A binder for this site must satisfy several kinds of chemistry at once. The target, a toxin from Gammaproteobacteria, presents an N-terminal strand with backbone groups available for hydrogen bonding, beside helices that mix hydrophobic and charged side chains.

Target sequence: MKKFRLSAAADADLRKIAEYTSQHWGQPQRDAYISELFDAFGRLSDTPEIATRAEGIRAGYRKFPQGSHVIFFRDSDTHSIEIIRVLHKRMDEDAHFSSP

Starting minibinder, 72 residues: GRVRVEIDLGDPPRAVSQDPNYVAELLGDRRDPDGVTAFLILRRKDEPDSIPVLIRSRDPNAKNVTATVDLD

Predicted structure:
Amino acid sequence: MKKFRLSAAADADLRKIAEYTSQHWGQPQRDAYISELFDAFGRLSDTPEIATRAEGIRAGYRKFPQGSHVIFFRDSDTHSIEIIRVLHKRMDEDAHFSSP
Amino acid sequence: GRVRVEIDLGDPPRAVSQDPNYVAELLGDRRDPDGVTAFLILRRKDEPDSIPVLIRSRDPNAKNVTATVDLD
Repeated sequence: MKKFRLSAAADADLRKIAEYTSQHWGQPQRDAYISELFDAFGRLSDTPEIATRAEGIRAGYRKFPQGSHVIFFRDSDTHSIEIIRVLHKRMDEDAHFSSP
Repeated sequence: GRVRVEIDLGDPPRAVSQDPNYVAELLGDRRDPDGVTAFLILRRKDEPDSIPVLIRSRDPNAKNVTATVDLD
């Protein structure tokens, strides 16, 4: 599956999640959680309609909960999606979408 | 474009891009009876965006996995 890309912010989000989960739960649990996130990215790129529209944040954005996080993404100009952010469910969504 | 990535599933596991313009970072790997899957991020050094990459070997005992990532 090569239909999805990470924004720089989402890249940083994922690396922080991997570091946090490894520190708190250990490497096997980190691997399982990251696997679930990557599986979700693939499902969203294949069937983006399973996600909820996030129009209140930006037109064209969608969101999908996965574990303790919510994946925010949009359609790309190609046959792919762009993962914009991967935010913990308790974070203020408005504060994290100030860049383009 | 195509980037060849080598993944060493040893201790510690790591990923290396064969293209010096790209950085590969291994986020984890998972083994099951049917194979092993590696989860990594591939990023061009002069670009902010990156690509999450799943690389799978059908050998559940693989110690190394090599794959070509199509960036088009």

All structures and binding outcomes here are computed, and none is measured. Each round edits the parent sequence, meaning the best design so far.

Round 1 makes P52R in binder strand 5, where proline rests against target F4, R5, L6, F38 and F41. The predicted effect on affinity is detrimental, and the edit is dropped. No reliable pose emerges, but a long, charged side chain probably suits this largely hydrophobic patch poorly.

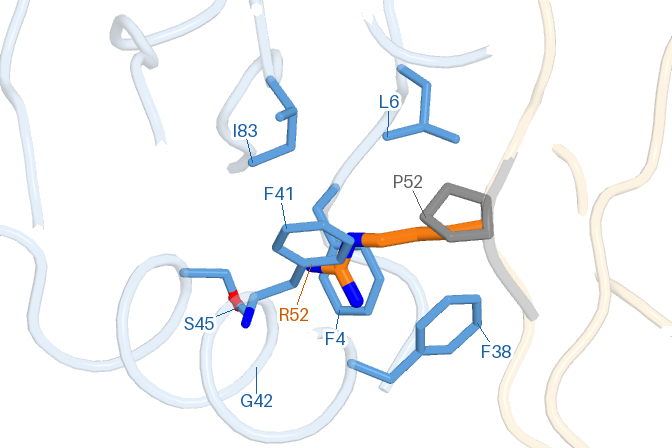
P52R laid onto the earlier design's pose, with the old side chain gray, the new one orange, and target residues including F4, L6, F38 and F41 blue. Throughout, dashed lines are the polar contacts of just the one model drawn; the text follows the consensus of the predictions, so the two can differ.

Round 2 makes L27Q in strand 3. The leucine contacts target F38, and its backbone hydrogen-bonds to target R30. The variant is predicted to lose affinity, so leucine stays. Its placement is uncertain, though a polar amide is plausibly a poorer neighbour for the aromatic ring.

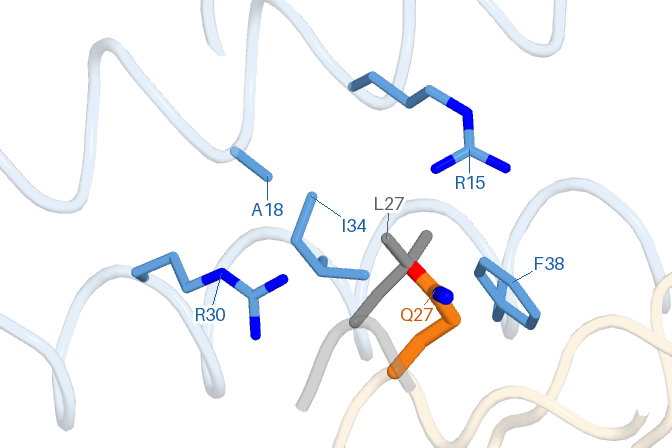
L27Q with target R15, R30, I34 and F38.

Round 3 makes L54A, shortening a strand 5 leucine that also lies against target F38. Modelled binding is far tighter, and this becomes the parent sequence. Alanine only grazes F38. Lost contact does not itself explain a gain, but the leucine may have crowded the interface and kept the strand from settling.

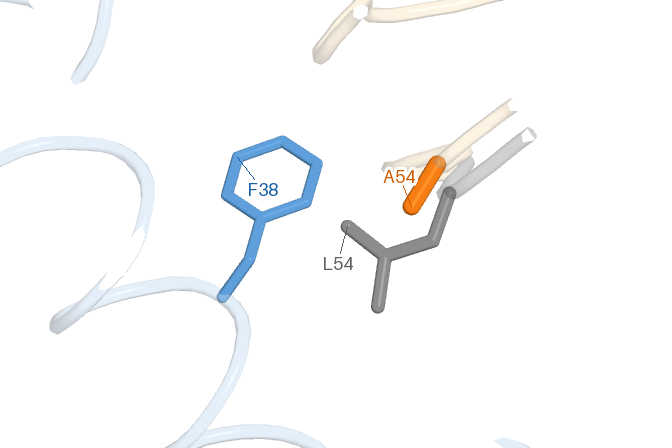
L54A with target F38.

Round 4 makes G28N in strand 3, where glycine lightly brushes target R30 and D31. The expected effect on affinity is strongly detrimental, and glycine stays. The variant cannot be placed with confidence. There may be no room for a side chain, or the backbone may need glycine's conformational freedom.

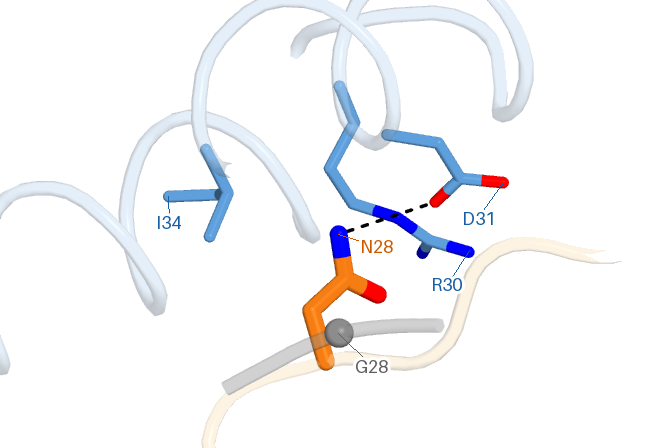
G28N with target R30, D31 and I34.

Round 5 makes D49E in a binder loop. The aspartate forms a salt bridge with target R5 while sitting near the similarly charged target E82. The variant is predicted to keep its affinity and is not adopted. Glutamate lies against R5 and remains near E82, so the charge balance probably changes little.

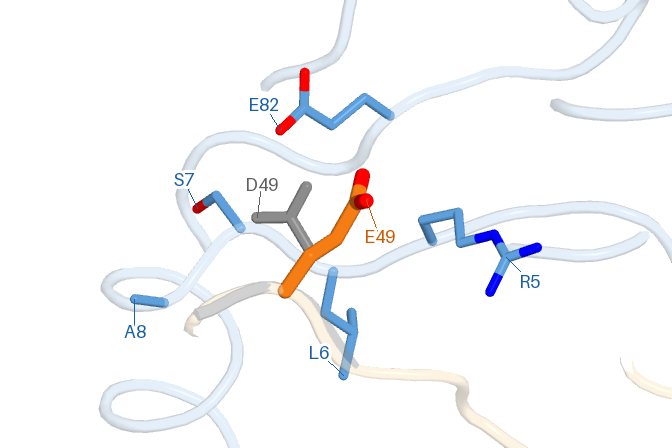
D49E with target R5, A8 and E82.

Round 6 makes R30Q in binder strand 3, where the arginine touches target A32. Computed binding is on par with the parent sequence, which stands. Glutamine hydrogen-bonds to target S35, perhaps trading one modest interaction for another.

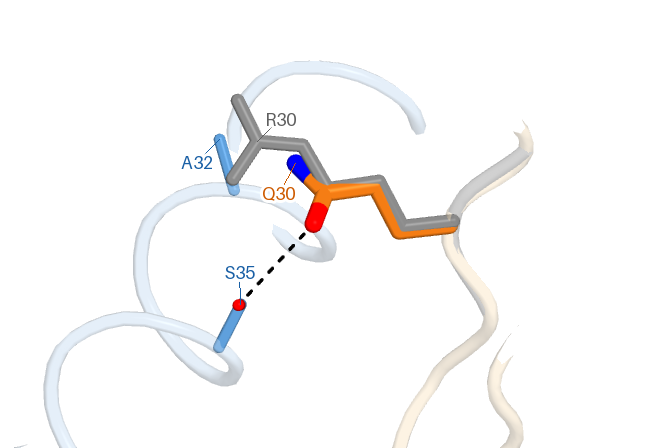
R30Q with target A32 and S35.

Round 7 makes F39V in strand 4, replacing a ring that covers I34, S35 and F38 on a target helix. The predicted effect on affinity is severely detrimental, so phenylalanine is retained. There is no dependable pose, but valine is presumably too short to cover the same surface.

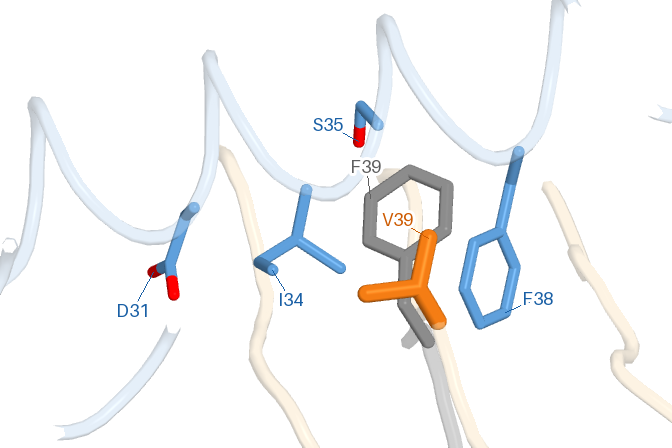
F39V with target I34, S35 and F38.

Round 8 makes P48S at a loop proline that only skims target S7 and A8. The variant is expected to keep its affinity, and the parent sequence is unchanged. Serine is just as peripheral, which likely explains the tolerance. Binder E25 comes near the like charge of target D11 without evident cost.

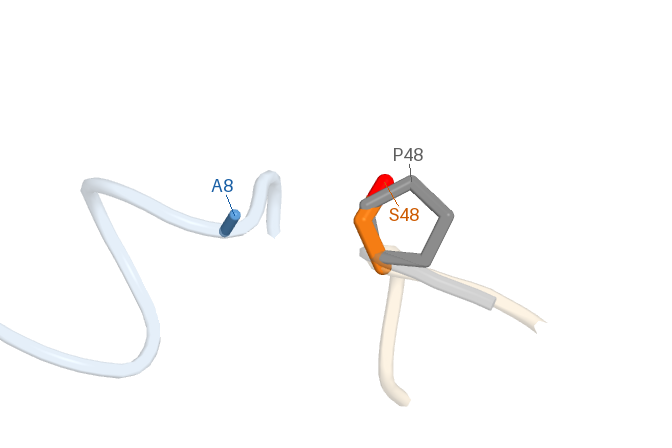
P48S with target A8.

Round 9 makes R30Y, returning to the binder arginine beside target A32. Modelled binding is looser, and arginine stays. Tyrosine also touches A32, so the contacts do not explain the loss. Since glutamine is tolerated, the rigid ring is a likelier cause than the missing charge.

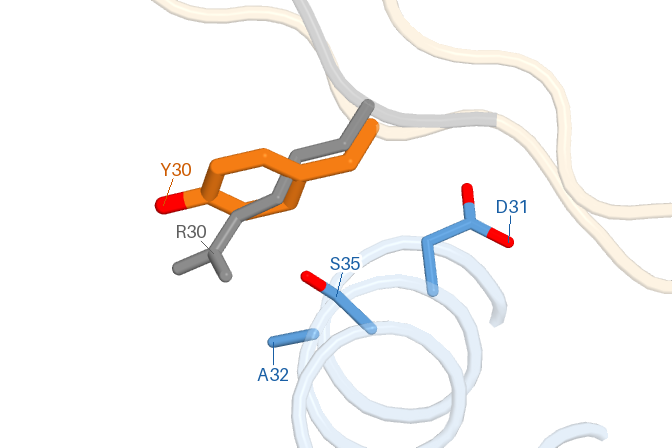
R30Y with target D31, A32 and S35.

Round 10 makes L27W. In the current parent sequence, this leucine nestles against target L14, R15 and F38, with its backbone bonded to target R30. The variant is predicted to lose much of its affinity and is discarded. Tryptophan exchanges F38 for target I34 while keeping the other contacts. Binder D29 loses its backbone hydrogen bond to target D31, although binder R30 gains a salt bridge with target D39. The large indole probably pushes strand 3 out of position.

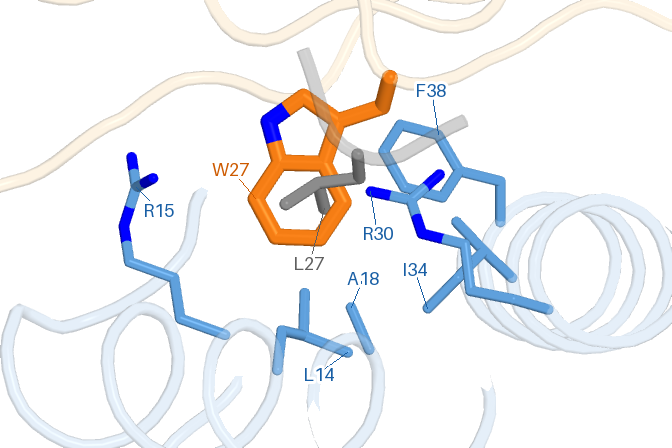
L27W with target L14, R15, I34 and F38.

Round 11 makes S50I+P52G in strand 5. The serine pairs its backbone with target L6 and hydrogen-bonds to target D11, while the proline sits against target F4, R5, L6, F38 and F41. The predicted effect on affinity is beneficial, and both edits enter the parent sequence.

Isoleucine keeps the backbone pairing and touches target L6, A8 and D11, and glycine forms a backbone hydrogen bond with target F4. The pose shifts, adding salt bridges from binder R30 to target D39 and from binder R43 to target D11. Glycine has the backbone NH that proline lacks, which could extend strand pairing, but this round alone cannot separate the edits.

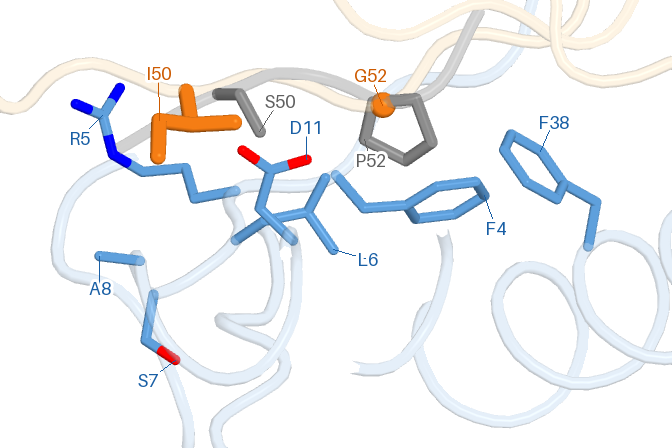
S50I+P52G with target F4, L6, A8, D11 and F38.

Round 12 makes I50V, trimming the side chain that meets target L6, A8 and D11. Computed binding roughly matches the parent sequence, so isoleucine remains. Valine gives up A8 but preserves the other two contacts and the backbone pairing, suggesting that the extra carbon contributes little.

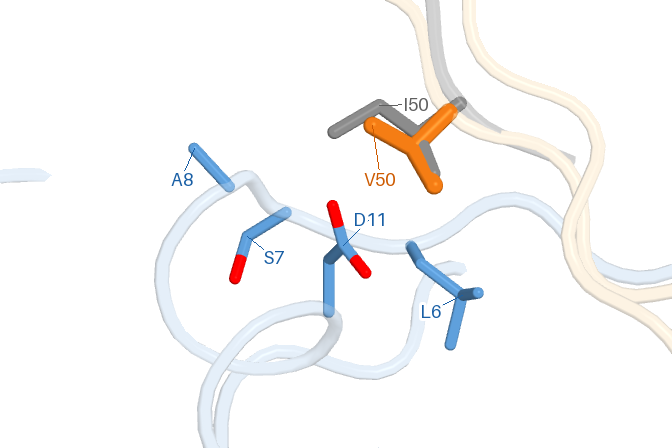
I50V with target L6, A8 and D11.

Round 13 makes V69K in strand 6, where valine leans on target M1. The expected effect on affinity is strongly detrimental, and the edit is dropped. Lysine scarcely reaches M1, binder R30 loses its salt bridge with target D39, and binder V53 parts from target K3. Valine may provide a hydrophobic seat for the target's N-terminus, or help support the binder's own sheet.

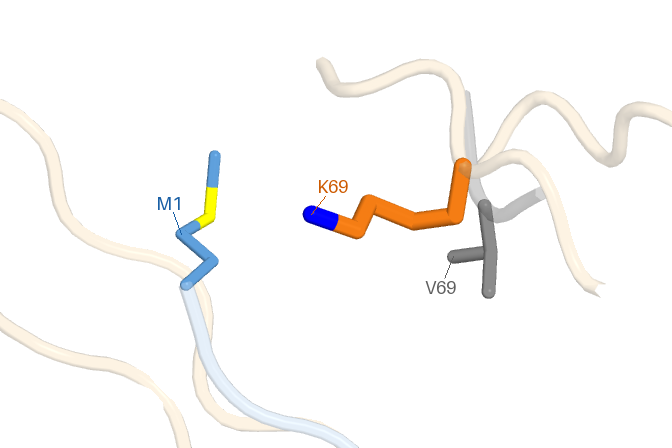
V69K with target M1.

Round 14 makes I50S, restoring the starting residue where isoleucine contacts target L6, A8 and D11. The variant is predicted to gain affinity and becomes the parent sequence. Serine keeps the backbone pairing and hydrogen-bonds to D11, and a hydroxyl probably suits that carboxylate better than isoleucine or valine does. Binder L27 also picks up target R15 and I34. Only P52G now separates this design from the round 3 variant, so the predicted advantage over that variant belongs to glycine.

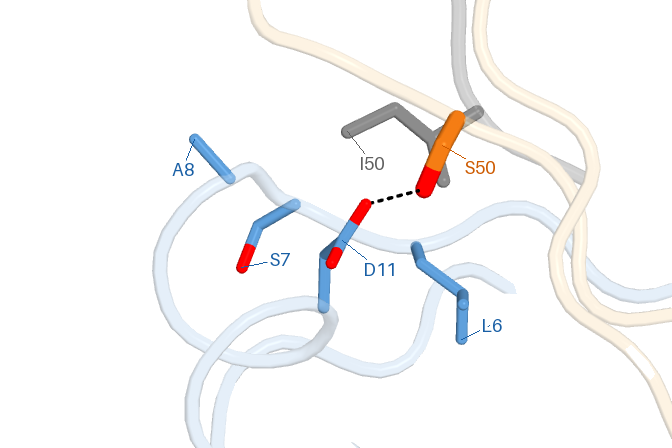
I50S with target L6, A8 and D11.

Round 15 makes I41W+D70E. The strand 4 isoleucine fits against target L6, D11 and R15, and the strand 6 aspartate makes a backbone hydrogen bond to target K3. Modelled binding is far looser, and neither edit is kept. No trustworthy pose results. Crowding by tryptophan seems more likely than harm from the conservative acid swap, but neither is tested alone.

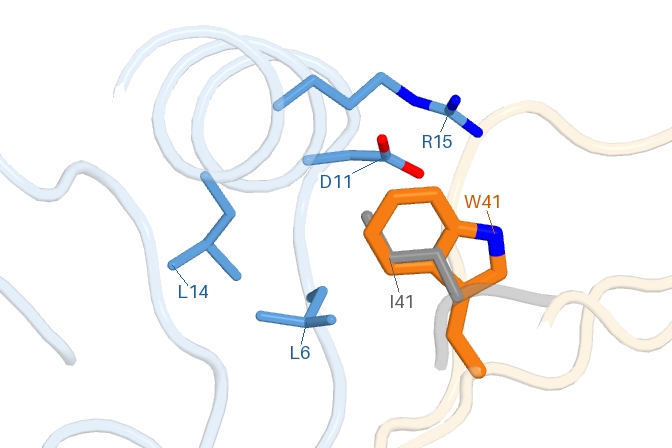
I41W with target L6, D11, L14 and R15.

Round 16 makes L27D+G52T. The leucine contacts target R15, I34 and F38, while the glycine pairs with the backbone of target F4. The predicted effect on affinity is severely detrimental, and the parent sequence stands. The complex cannot be modelled confidently. Aspartate may bury a charge among hydrophobic groups, threonine may crowd the paired strands, or both may contribute.

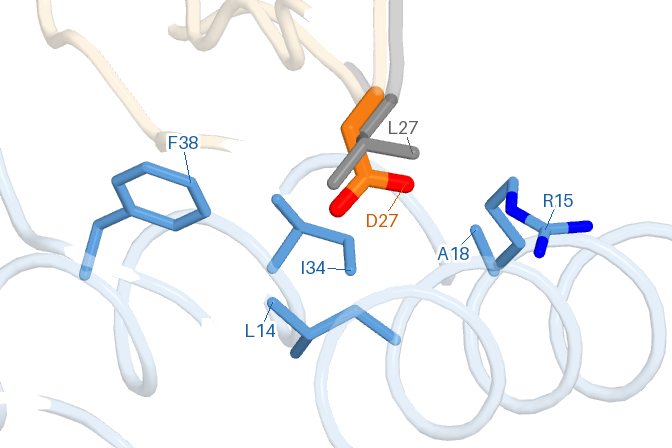
L27D laid onto the earlier design's pose, with target L14, R15, I34 and F38.

Round 17 makes I41H at the isoleucine facing target L6, D11 and R15. The variant is predicted to lose affinity sharply and is set aside. Histidine keeps those neighbours, adds target L14 and hydrogen-bonds to D11. However, binder L27 loses target I34, and binder R30 leaves target S35 and D39 for A32. The new contacts probably cannot repay the cost of burying a polar ring and disturbing strand 3.

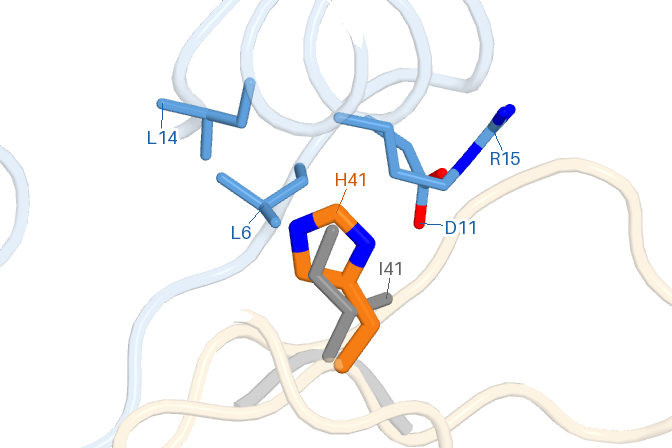
I41H with target L6, D11, L14 and R15.

The best design overall is the round 14 variant, P52G+L54A relative to the start. It is predicted to bind far more tightly than the starting design, with a confidently modelled interface.

Final sequence: GRVRVEIDLGDPPRAVSQDPNYVAELLGDRRDPDGVTAFLILRRKDEPDSIGVAIRSRDPNAKNVTATVDLD

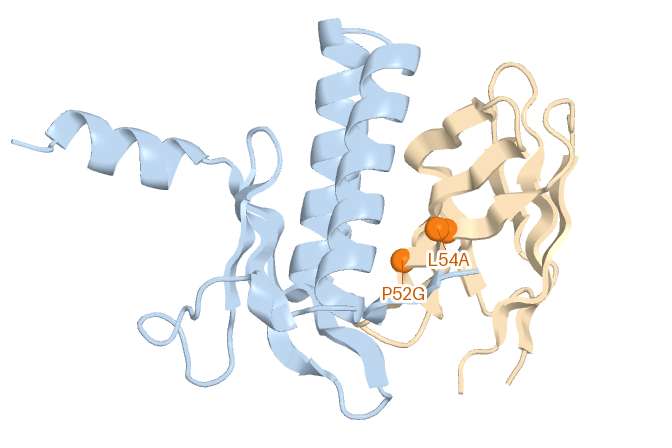
The whole final complex, with the target pale blue, the binder pale orange, and the changes P52G+L54A as orange spheres.

The predictions favor a binder whose strand 5 lies close along the target's N-terminal strand, with binder S50, G52 and A54 pairing backbone to backbone with target L6, F4 and K2. Small residues do best here: serine at 50, where it also bonds to target D11, glycine at 52 and alanine at 54.

Against the target's helices, they favor hydrophobic side chains of matched size, namely binder L27, F39 and I41, while binder V69 covers target M1. Binder R30 and R43 add salt bridges to target D39 and D11, and binder loop positions 48 and 49 tolerate the edits tried. The changes to avoid in the binder, according to these predictions, are polar or oversized residues at 27 and 41, shrinking 39 to valine, asparagine at 28, tyrosine at 30, and positive charge at 52 or 69.